Researcher: Let's start with the two sequences. The target is a Peptidase M1 alanyl aminopeptidase C-terminal domain-containing protein from Pseudomonadota, possibly one domain of it: MGTPNRIHAVSGGLAANPVNTWSFGVDHFIELAAYLDEKNPILGSRLLQVLSRWYTLAEPQRSQVQQALKALQPKVKSKNVAETLNSLLSI
The binder is a nanobody, numbered sequentially along the chain, and it starts as: QVQLQESGGGLVQAGGSLRLSCAASGRTIYIPSMGWFRQAPGKEREFVAAISHLVGFTNYADSVKGRFTISRDNAKNTVYLQMNSLKPEDTAVYYCAAADLGGPLGGMTYWGQGTQVTVSS

This is the structural model for those sequences.
Amino acid sequence: MGTPNRIHAVSGGLAANPVNTWSFGVDHFIELAAYLDEKNPILGSRLLQVLSRWYTLAEPQRSQVQQALKALQPKVKSKNVAETLNSLLSI
Amino acid sequence: QVQLQESGGGLVQAGGSLRLSCAASGRTIYIPSMGWFRQAPGKEREFVAAISHLVGFTNYADSVKGRFTISRDNAKNTVYLQMNSLKPEDTAVYYCAAADLGGPLGGMTYWGQGTQVTVSS
């Protein structure tokens, strides 16, 4: 799966082009996590762990990731994804 | 294999409102996000607004925040863009776009043909 490579590329793009935040795929990423929460919660949890250092991103990317993770939180049903997501947000 | 049909464009006075619609059709689709881009003559296409399918997360360009509202009807695979307090600088061709679950992150895979919005002073 190329998901970790895509996340790394998105993080780099966010740092390089702060004006066009949609092109960095944060919304697509949280939708993939929400989809996997139902279909393969272990993989969904591993996907979210790619963002373990999200708090080190520069603004505005850091706030956008935080808002996306908070928006995902009420939609998550699996224990795997919920525990990882809560851990990401508890810093 | 996904087709996007925009509607609702037209001519409107400055300060007025328009509502754009975009319906997605096609075979067996999960569309994680849909949105709107616009392109004025001689300028590059720019992001306007997007909404995600399951989470409902919205994102707006700074230039339209507070004036434009994106919404969705997931049963119809349709998104709407309510454009209020329109300004002449909002004049552009507005394109509906949709992501694909297997597509590149941060990118839209499917594009509509565009609908003209013209805001007169």
Where does it sit?

Modeller: Mostly on target helices, around Asp27 to Tyr35 and Gln67 to Lys75, with nearby loop residues such as Val10 and Leu14. This surface mixes greasy residues with acidic ones, notably Glu31. In the starting model, CDR1 and CDR2 gather around Glu31, while Leu101 and Leu105 in CDR3 lie near His28. All the structures and binding effects here are computed estimates, and only experiments could confirm them.

Researcher: I'm planning to introduce P32I+V55L+G103T, one mutation in each CDR. What happens to binding?

Modeller: Binding is predicted to increase, so all three join the baseline. Val55 touches the target's Ile30, Glu31, Ala71 and Leu72. Leu55 keeps Glu31, including the backbone hydrogen bond, and Leu72, and adds Lys75. Ile32 keeps His28 but loses Glu31, and Thr103 makes no lasting contact. Leucine's larger greasy surface may help at 55, but the three effects aren't separated.

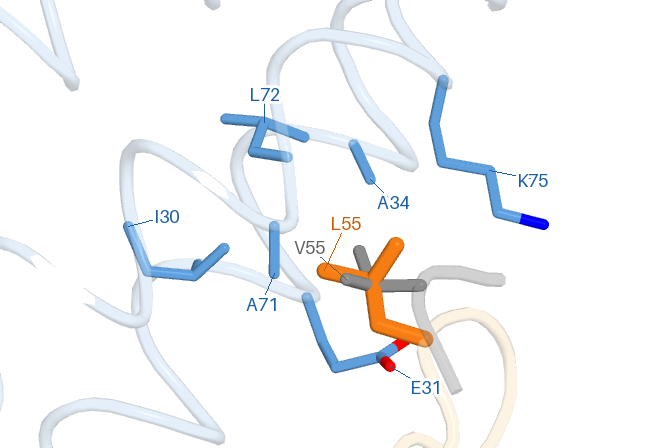
Close-up of V55L, with the old side chain gray, the new one orange, and target residues Ile30, Glu31, Ala34, Ala71, Leu72 and Lys75 blue. Here and below, any dashes link polar atoms that lie close in one sampled model; the description keeps to bonds found in a majority of the models.

Researcher: Quick sanity check on S52G+L101Y+G106M, one in CDR2 and two in CDR3: gain, loss, or wash?

Modeller: A large predicted loss; the baseline stays. There, Ser52 hydrogen-bonds to the target's Glu31, Leu101 rests on Tyr35, and Gly106 only grazes Phe24, Gly25 and His28. The model can't place the variant reliably, so its contacts can't explain the drop.

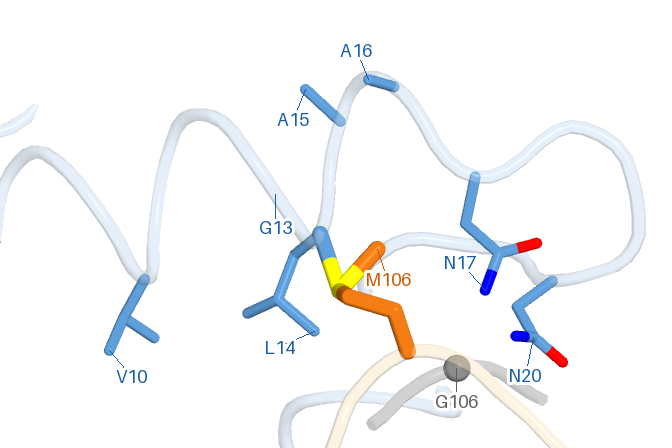
Close-up of G106M, with target residues Val10, Gly13, Leu14, Ala15, Ala16, Asn17 and Asn20.

Researcher: Consider N59Q+L101W+L105Y, the first in CDR2, the others in CDR3. Does it raise, lower, or preserve binding to the target?

Modeller: It lowers predicted binding by a wide margin, and the baseline is kept. Asn59 hydrogen-bonds to the target's Ser23 and Asp27, Leu101 touches Tyr35, and Leu105 covers His28 and Phe29. The new residues have no dependable placement. Glutamine carries the same polar group as asparagine on a longer chain, so it may not meet both partners as well.

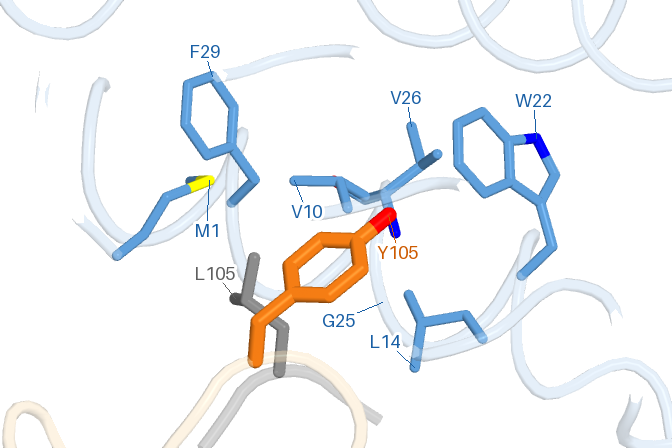
Close-up of L105Y, with the variant laid onto the earlier design's pose and target residues Met1, Val10, Leu14, Trp22, Gly25, Val26 and Phe29.

Researcher: Does L54V+L105P+G106A, in CDR2 and CDR3, weaken the interaction between the binder and the target?

Modeller: Yes, it is predicted to weaken it, though less drastically than the previous variant. The baseline holds. Leu54 gives a backbone hydrogen bond to the target's Glu31, and Leu105 lies against His28 and Phe29. The variant's pose is too uncertain to show what replaces them. Proline offers less greasy surface than leucine at 105, which may be part of the cost.

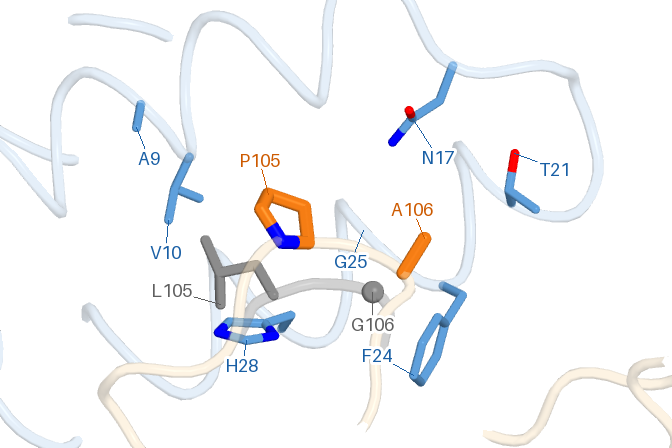
Close-up of L105P and G106A, with target residues Ala9, Val10, Asn17, Thr21, Phe24, Gly25 and His28.

Researcher: I'm planning to introduce S52G+L101P, in CDR2 and CDR3. What happens to binding?

Modeller: Binding is expected to increase, and both mutations enter the baseline. Gly52 gives up serine's hydrogen bond to the target's Glu31 and merely grazes it, but the backbone of His53 now bonds there. Pro101 keeps leucine's contact with Tyr35. Asn59 also gains a side-chain hydrogen bond to the backbone of Phe24. The regained polar contacts may outweigh the lost one; which mutation matters more is unresolved.

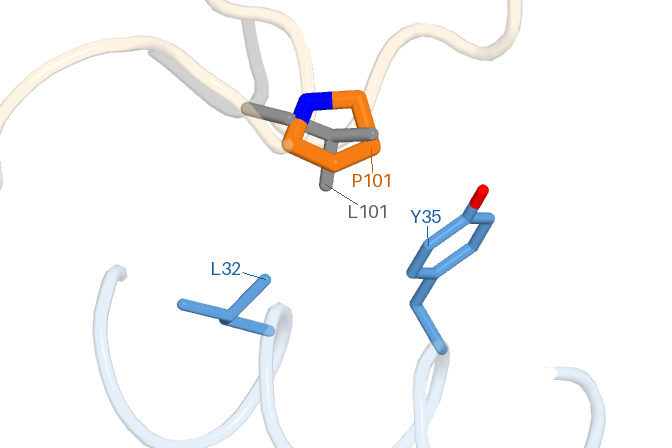
Close-up of L101P, with target residues Leu32 and Tyr35.

Researcher: Quick sanity check on L54F+L55I+N59G, all in CDR2: gain, loss, or wash?

Modeller: Loss, and a large one by prediction; the baseline is unchanged. Phe54 gains the target's Ala34 and Tyr35, and Ile55 keeps most of leucine's neighbours. Gly59, however, loses every steady contact, where Asn59 had bonded to Ser23, Asp27 and the backbone of Phe24. The binder also shifts. Glycine has no side chain to make those polar links, a likely contributor.

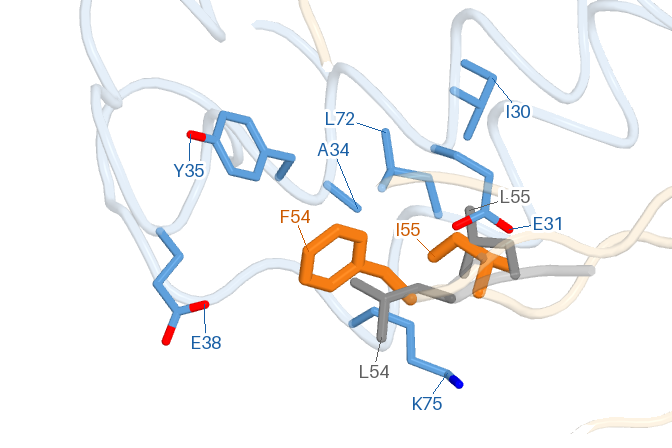
Close-up of L54F and L55I, with target residues Ile30, Glu31, Ala34, Tyr35, Glu38, Leu72 and Lys75.

Researcher: Consider L54Y+P101W+G106F, one in CDR2 and two in CDR3. Does it raise, lower, or preserve binding to the target?

Modeller: The model has it lowering binding severely, so the baseline remains. In that baseline, Leu54 and Gly106 make backbone hydrogen bonds to the target's Glu31 and His28, and Pro101 touches Tyr35. No trustworthy pose emerges for the variant. Three bulky aromatics at once may simply be hard to accommodate.

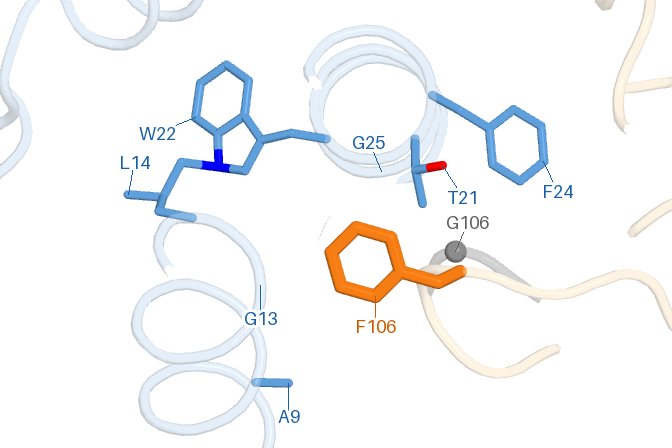
Close-up of G106F, with target residues Ala9, Gly13, Leu14, Thr21, Trp22, Phe24 and Gly25.

Researcher: Does Y30L+L55R+G106F, one mutation per CDR, weaken the interaction between the binder and the target?

Modeller: Yes, the predicted weakening is large. The baseline stands. Tyr30 rests on the target's Tyr35, and Leu55 sits among Ile30, Glu31, Leu72 and Lys75. The variant has no reliable placement. Arginine at 55 could be drawn to Glu31, but it also brings positive charge near Lys75 and gives up leucine's greasy character, a plausible penalty.

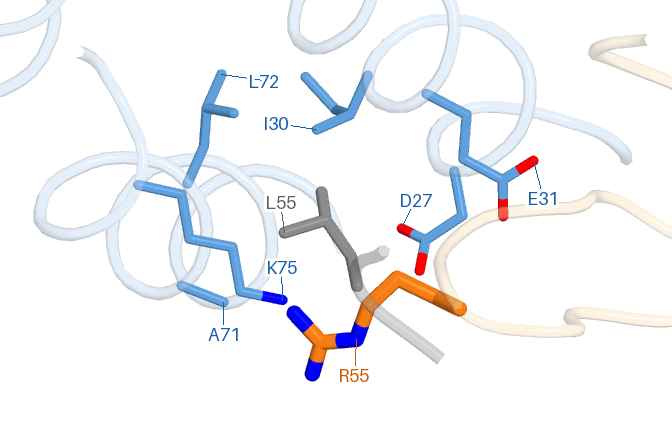
Close-up of L55R, with target residues Asp27, Ile30, Glu31, Ala71, Leu72 and Lys75.

Researcher: I'm planning to introduce P104L+G106L, both in CDR3. What happens to binding?

Modeller: Binding is predicted to decrease, and the baseline stays put. Leu104 gains the target's His28 and Leu32, but Leu106 only brushes Val10, and the backbone bond from 106 to His28 disappears. As the binder shifts, Asn59 loses its hydrogen bond to Ser23 and its contact with Phe24. The extra greasy contacts may not repay the lost polar ones.

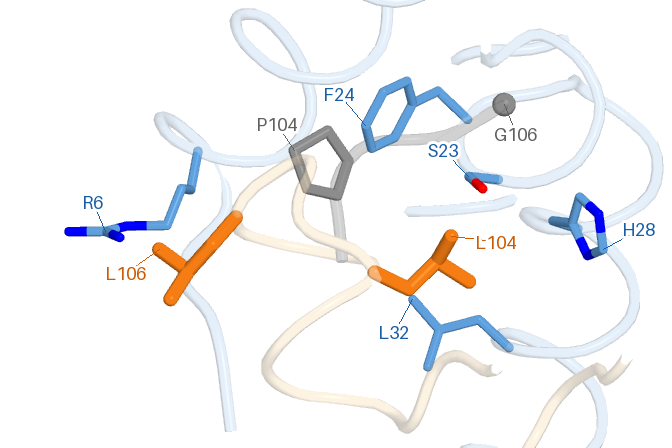
Close-up of P104L and G106L, with the old binder laid onto the new pose and target residues Arg6, Ser23, Phe24, His28 and Leu32.

Researcher: Quick sanity check on N59T+L105Y+G106I, in CDR2 and CDR3: gain, loss, or wash?

Modeller: A heavy loss, according to the predictions, with no change to the baseline. Thr59 keeps a hydrogen bond to the target's Asp27 but loses those to Ser23 and the backbone of Phe24. Tyr105 drops leucine's contacts with Val10, His28 and Phe29, and Ile106 loses the backbone bond to His28. Threonine's shorter polar side chain may reach fewer partners.

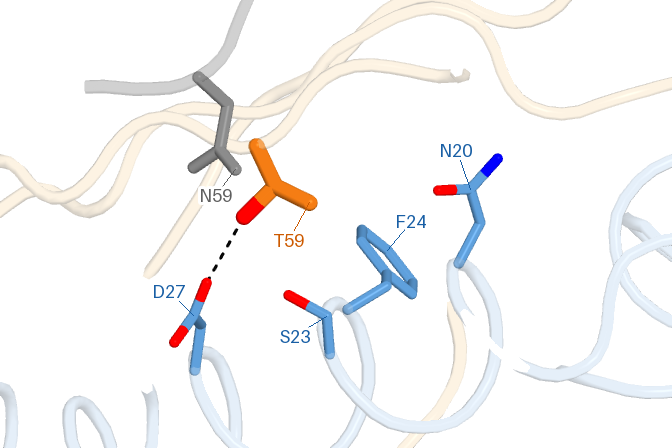
Close-up of N59T, with target residues Asn20, Ser23, Phe24 and Asp27.

Researcher: Consider F57L+G106V, in CDR2 and CDR3. Does it raise, lower, or preserve binding to the target?

Modeller: It preserves binding, as far as the model can tell; the baseline is retained. Leu57 keeps the target's Asp27 and Ala68, loses Ala71, and gains Ile30 and Glu31. Val106 merely grazes Thr21, without glycine's backbone bond to His28. Asn59 loses two hydrogen bonds, while Ser33 gains one to His28. Gains and losses may roughly cancel.

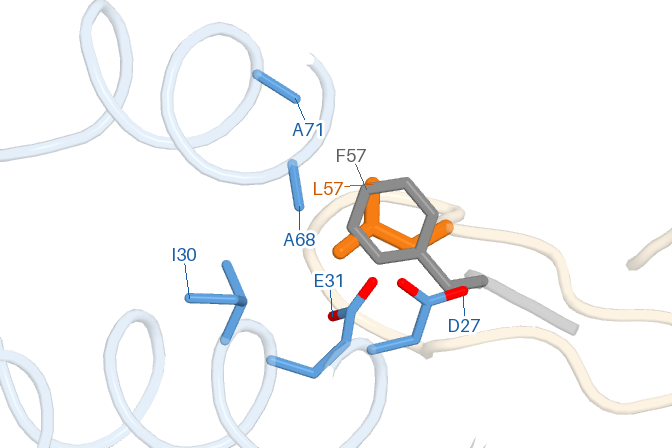
Close-up of F57L, with target residues Asp27, Ile30, Glu31, Ala68 and Ala71.

Researcher: Does Y30N+L54R+G106L, one mutation per CDR, weaken the interaction between the binder and the target?

Modeller: No, the interaction is predicted to tighten, and all three mutations are carried forward. Asn30 replaces tyrosine's packing on the target's Tyr35 with a hydrogen bond. Arg54 keeps the backbone bond to Glu31, touches Ala34 and Tyr35, and forms a salt bridge with Glu38. Leu106 trades the backbone bond to His28 for contact with Leu14 and Thr21. Opposite charges at 54 and Glu38 offer a sensible partial reason, but the mutations aren't isolated.

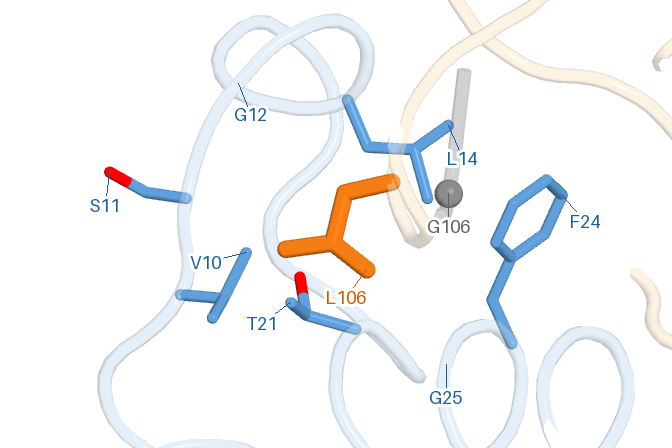
Close-up of G106L, with target residues Val10, Ser11, Gly12, Leu14, Thr21, Phe24 and Gly25.

Researcher: I'm planning to introduce G56Y+L105I, in CDR2 and CDR3. What happens to binding?

Modeller: Binding is predicted to fall sharply, leaving the baseline as it was. Tyr56 keeps glycine's backbone bond to the target's Glu31, but Ile105 has no steady contact, where Leu105 had bonded to His28 through its backbone and covered His28 and Phe29. The pose moves, and framework Phe47 loses Leu14 and Phe24. Tyrosine's bulk at 56 may contribute to the shift.

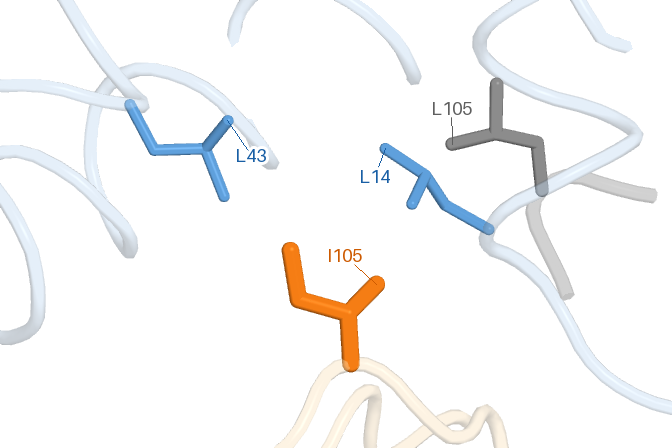
Close-up of L105I, with the old binder laid onto the new pose and target residues Leu14 and Leu43.

Researcher: Quick sanity check on I32L+T103V+P104S, in CDR1 and CDR3: gain, loss, or wash?

Modeller: Loss, predicted to be large; the baseline survives. Leu32 keeps the target's His28, Glu31 and Leu32 but loses Tyr35. Val103 drops threonine's contact with His28, and Ser104 makes none. The pose shifts, costing Asn30 its hydrogen bond to Tyr35 and Asn59 its bond to Asp27. Those lost polar links may matter more than the modest change at 32.

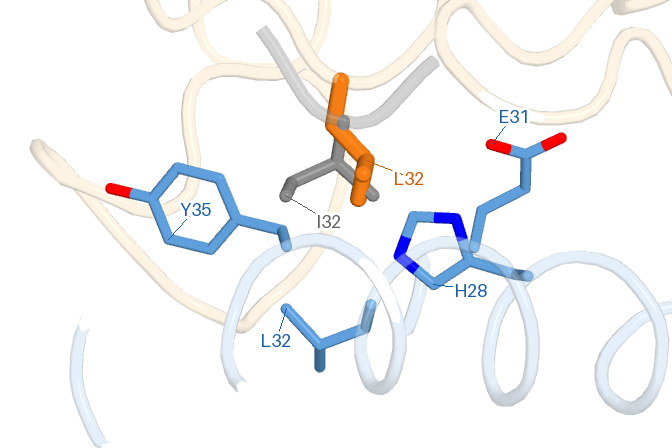
Close-up of I32L, with target residues His28, Glu31, Leu32 and Tyr35.

Researcher: Consider H53W+R54T+P101V, two in CDR2 and one in CDR3. Does it raise, lower, or preserve binding to the target?

Modeller: It lowers modelled binding greatly, so the baseline is kept. His53 and Arg54 both make backbone bonds to the target's Glu31, Arg54 pairs with Glu38, and Pro101 touches Tyr35. The variant can't be placed with confidence. Threonine has no charge to offer Glu38, one likely cost among three changes.

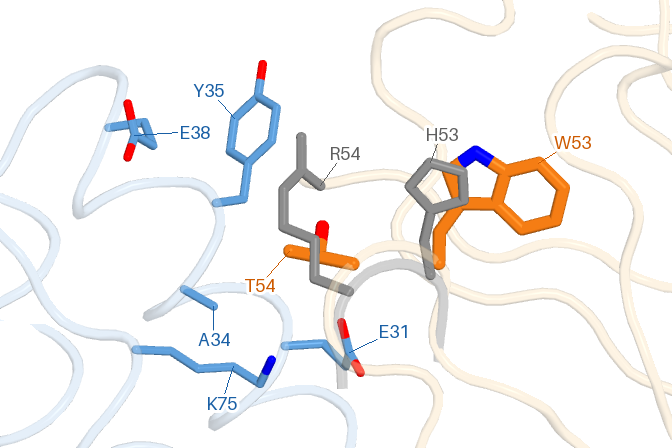
Close-up of H53W and R54T, with target residues Glu31, Ala34, Tyr35, Glu38 and Lys75.

Researcher: Does I32L+G56K, in CDR1 and CDR2, weaken the interaction between the binder and the target?

Modeller: Yes, it is expected to weaken it greatly, and the baseline stays. Leu32 keeps all of isoleucine's neighbours: the target's His28, Glu31, Leu32 and Tyr35. Lys56 loses glycine's backbone bond to Glu31 and only skims it. After a shift, Asn30 loses its bond to Tyr35, and Leu105 its backbone bond to His28. Losing several hydrogen bonds together plausibly outweighs any attraction between lysine and Glu31.

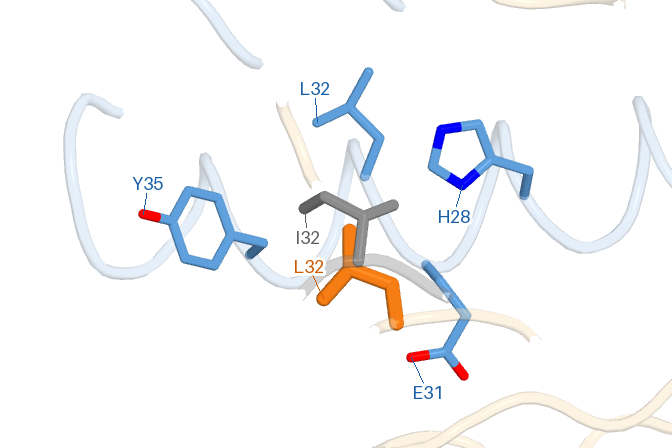
Close-up of I32L in the variant that also carries G56K, with target residues His28, Glu31, Leu32 and Tyr35.

Researcher: I'm planning to introduce L55D+T103I+L106V, in CDR2 and CDR3. What happens to binding?

Modeller: Binding is predicted to drop steeply, and the baseline is unchanged. Leu55 sits among the target's Ile30, Glu31, Leu72 and Lys75, Thr103 touches His28, and Leu106 meets Leu14 and Thr21. The replacements have no reliable pose. Aspartate would put negative charge near Glu31, where like charges repel, a probable part of the problem.

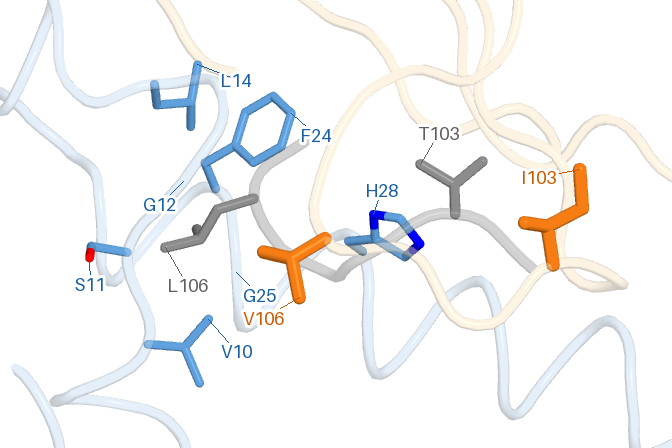
Close-up of T103I and L106V, with the variant laid onto the earlier design's pose and target residues Val10, Ser11, Gly12, Leu14, Phe24, Gly25 and His28.

Researcher: So which design comes out on top?

Modeller: The baseline set by Y30N+L54R+G106L, which also carries P32I, V55L, G103T, S52G and L101P. It is predicted to bind far better than the start, with moderate confidence in its interface. Its sequence is: QVQLQESGGGLVQAGGSLRLSCAASGRTINIISMGWFRQAPGKEREFVAAIGHRLGFTNYADSVKGRFTISRDNAKNTVYLQMNSLKPEDTAVYYCAAADPGTPLLGMTYWGQGTQVTVSS

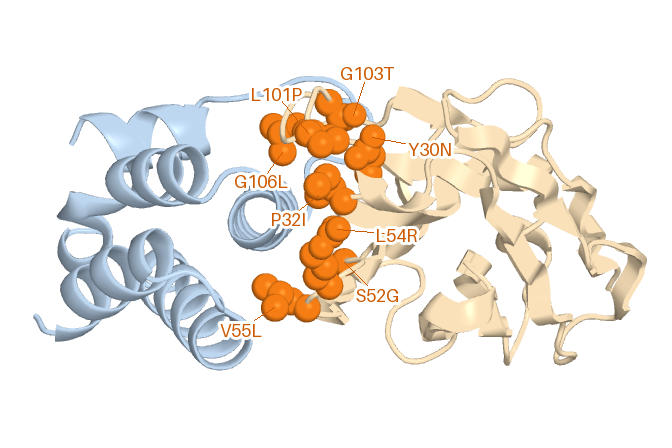
The whole final complex, with the target pale blue, the binder pale orange, and the side chains that differ from the start shown as orange spheres.

Researcher: What does this target want from a binder?

Modeller: The predictions favor a CDR2 that gathers around Glu31 through backbone hydrogen bonds, with a positive side chain at 54 for Glu38 and a greasy leucine at 55. Charge at 55 appears only in variants that lose badly. Gly56 is best left small, and Asn59 kept for its polar links to Ser23 and Asp27. Position 57 seems to accept either phenylalanine or leucine.

In CDR1, Asn30 can bond to Tyr35, while a greasy residue at 32 covers His28 and its neighbours. In CDR3, compact Pro101 suits Tyr35, and Leu105 suits His28 and Phe29; tyrosine, proline and isoleucine at 105 all appear in losing variants. Leucine at 106 depends on its partners, since it occurs in both a weaker and a stronger variant.

Avoid bulky aromatics at 101 and 106, and changes that cost several polar contacts at once. Most mutations were tried in combination, so these are leanings, not proven rules for single positions.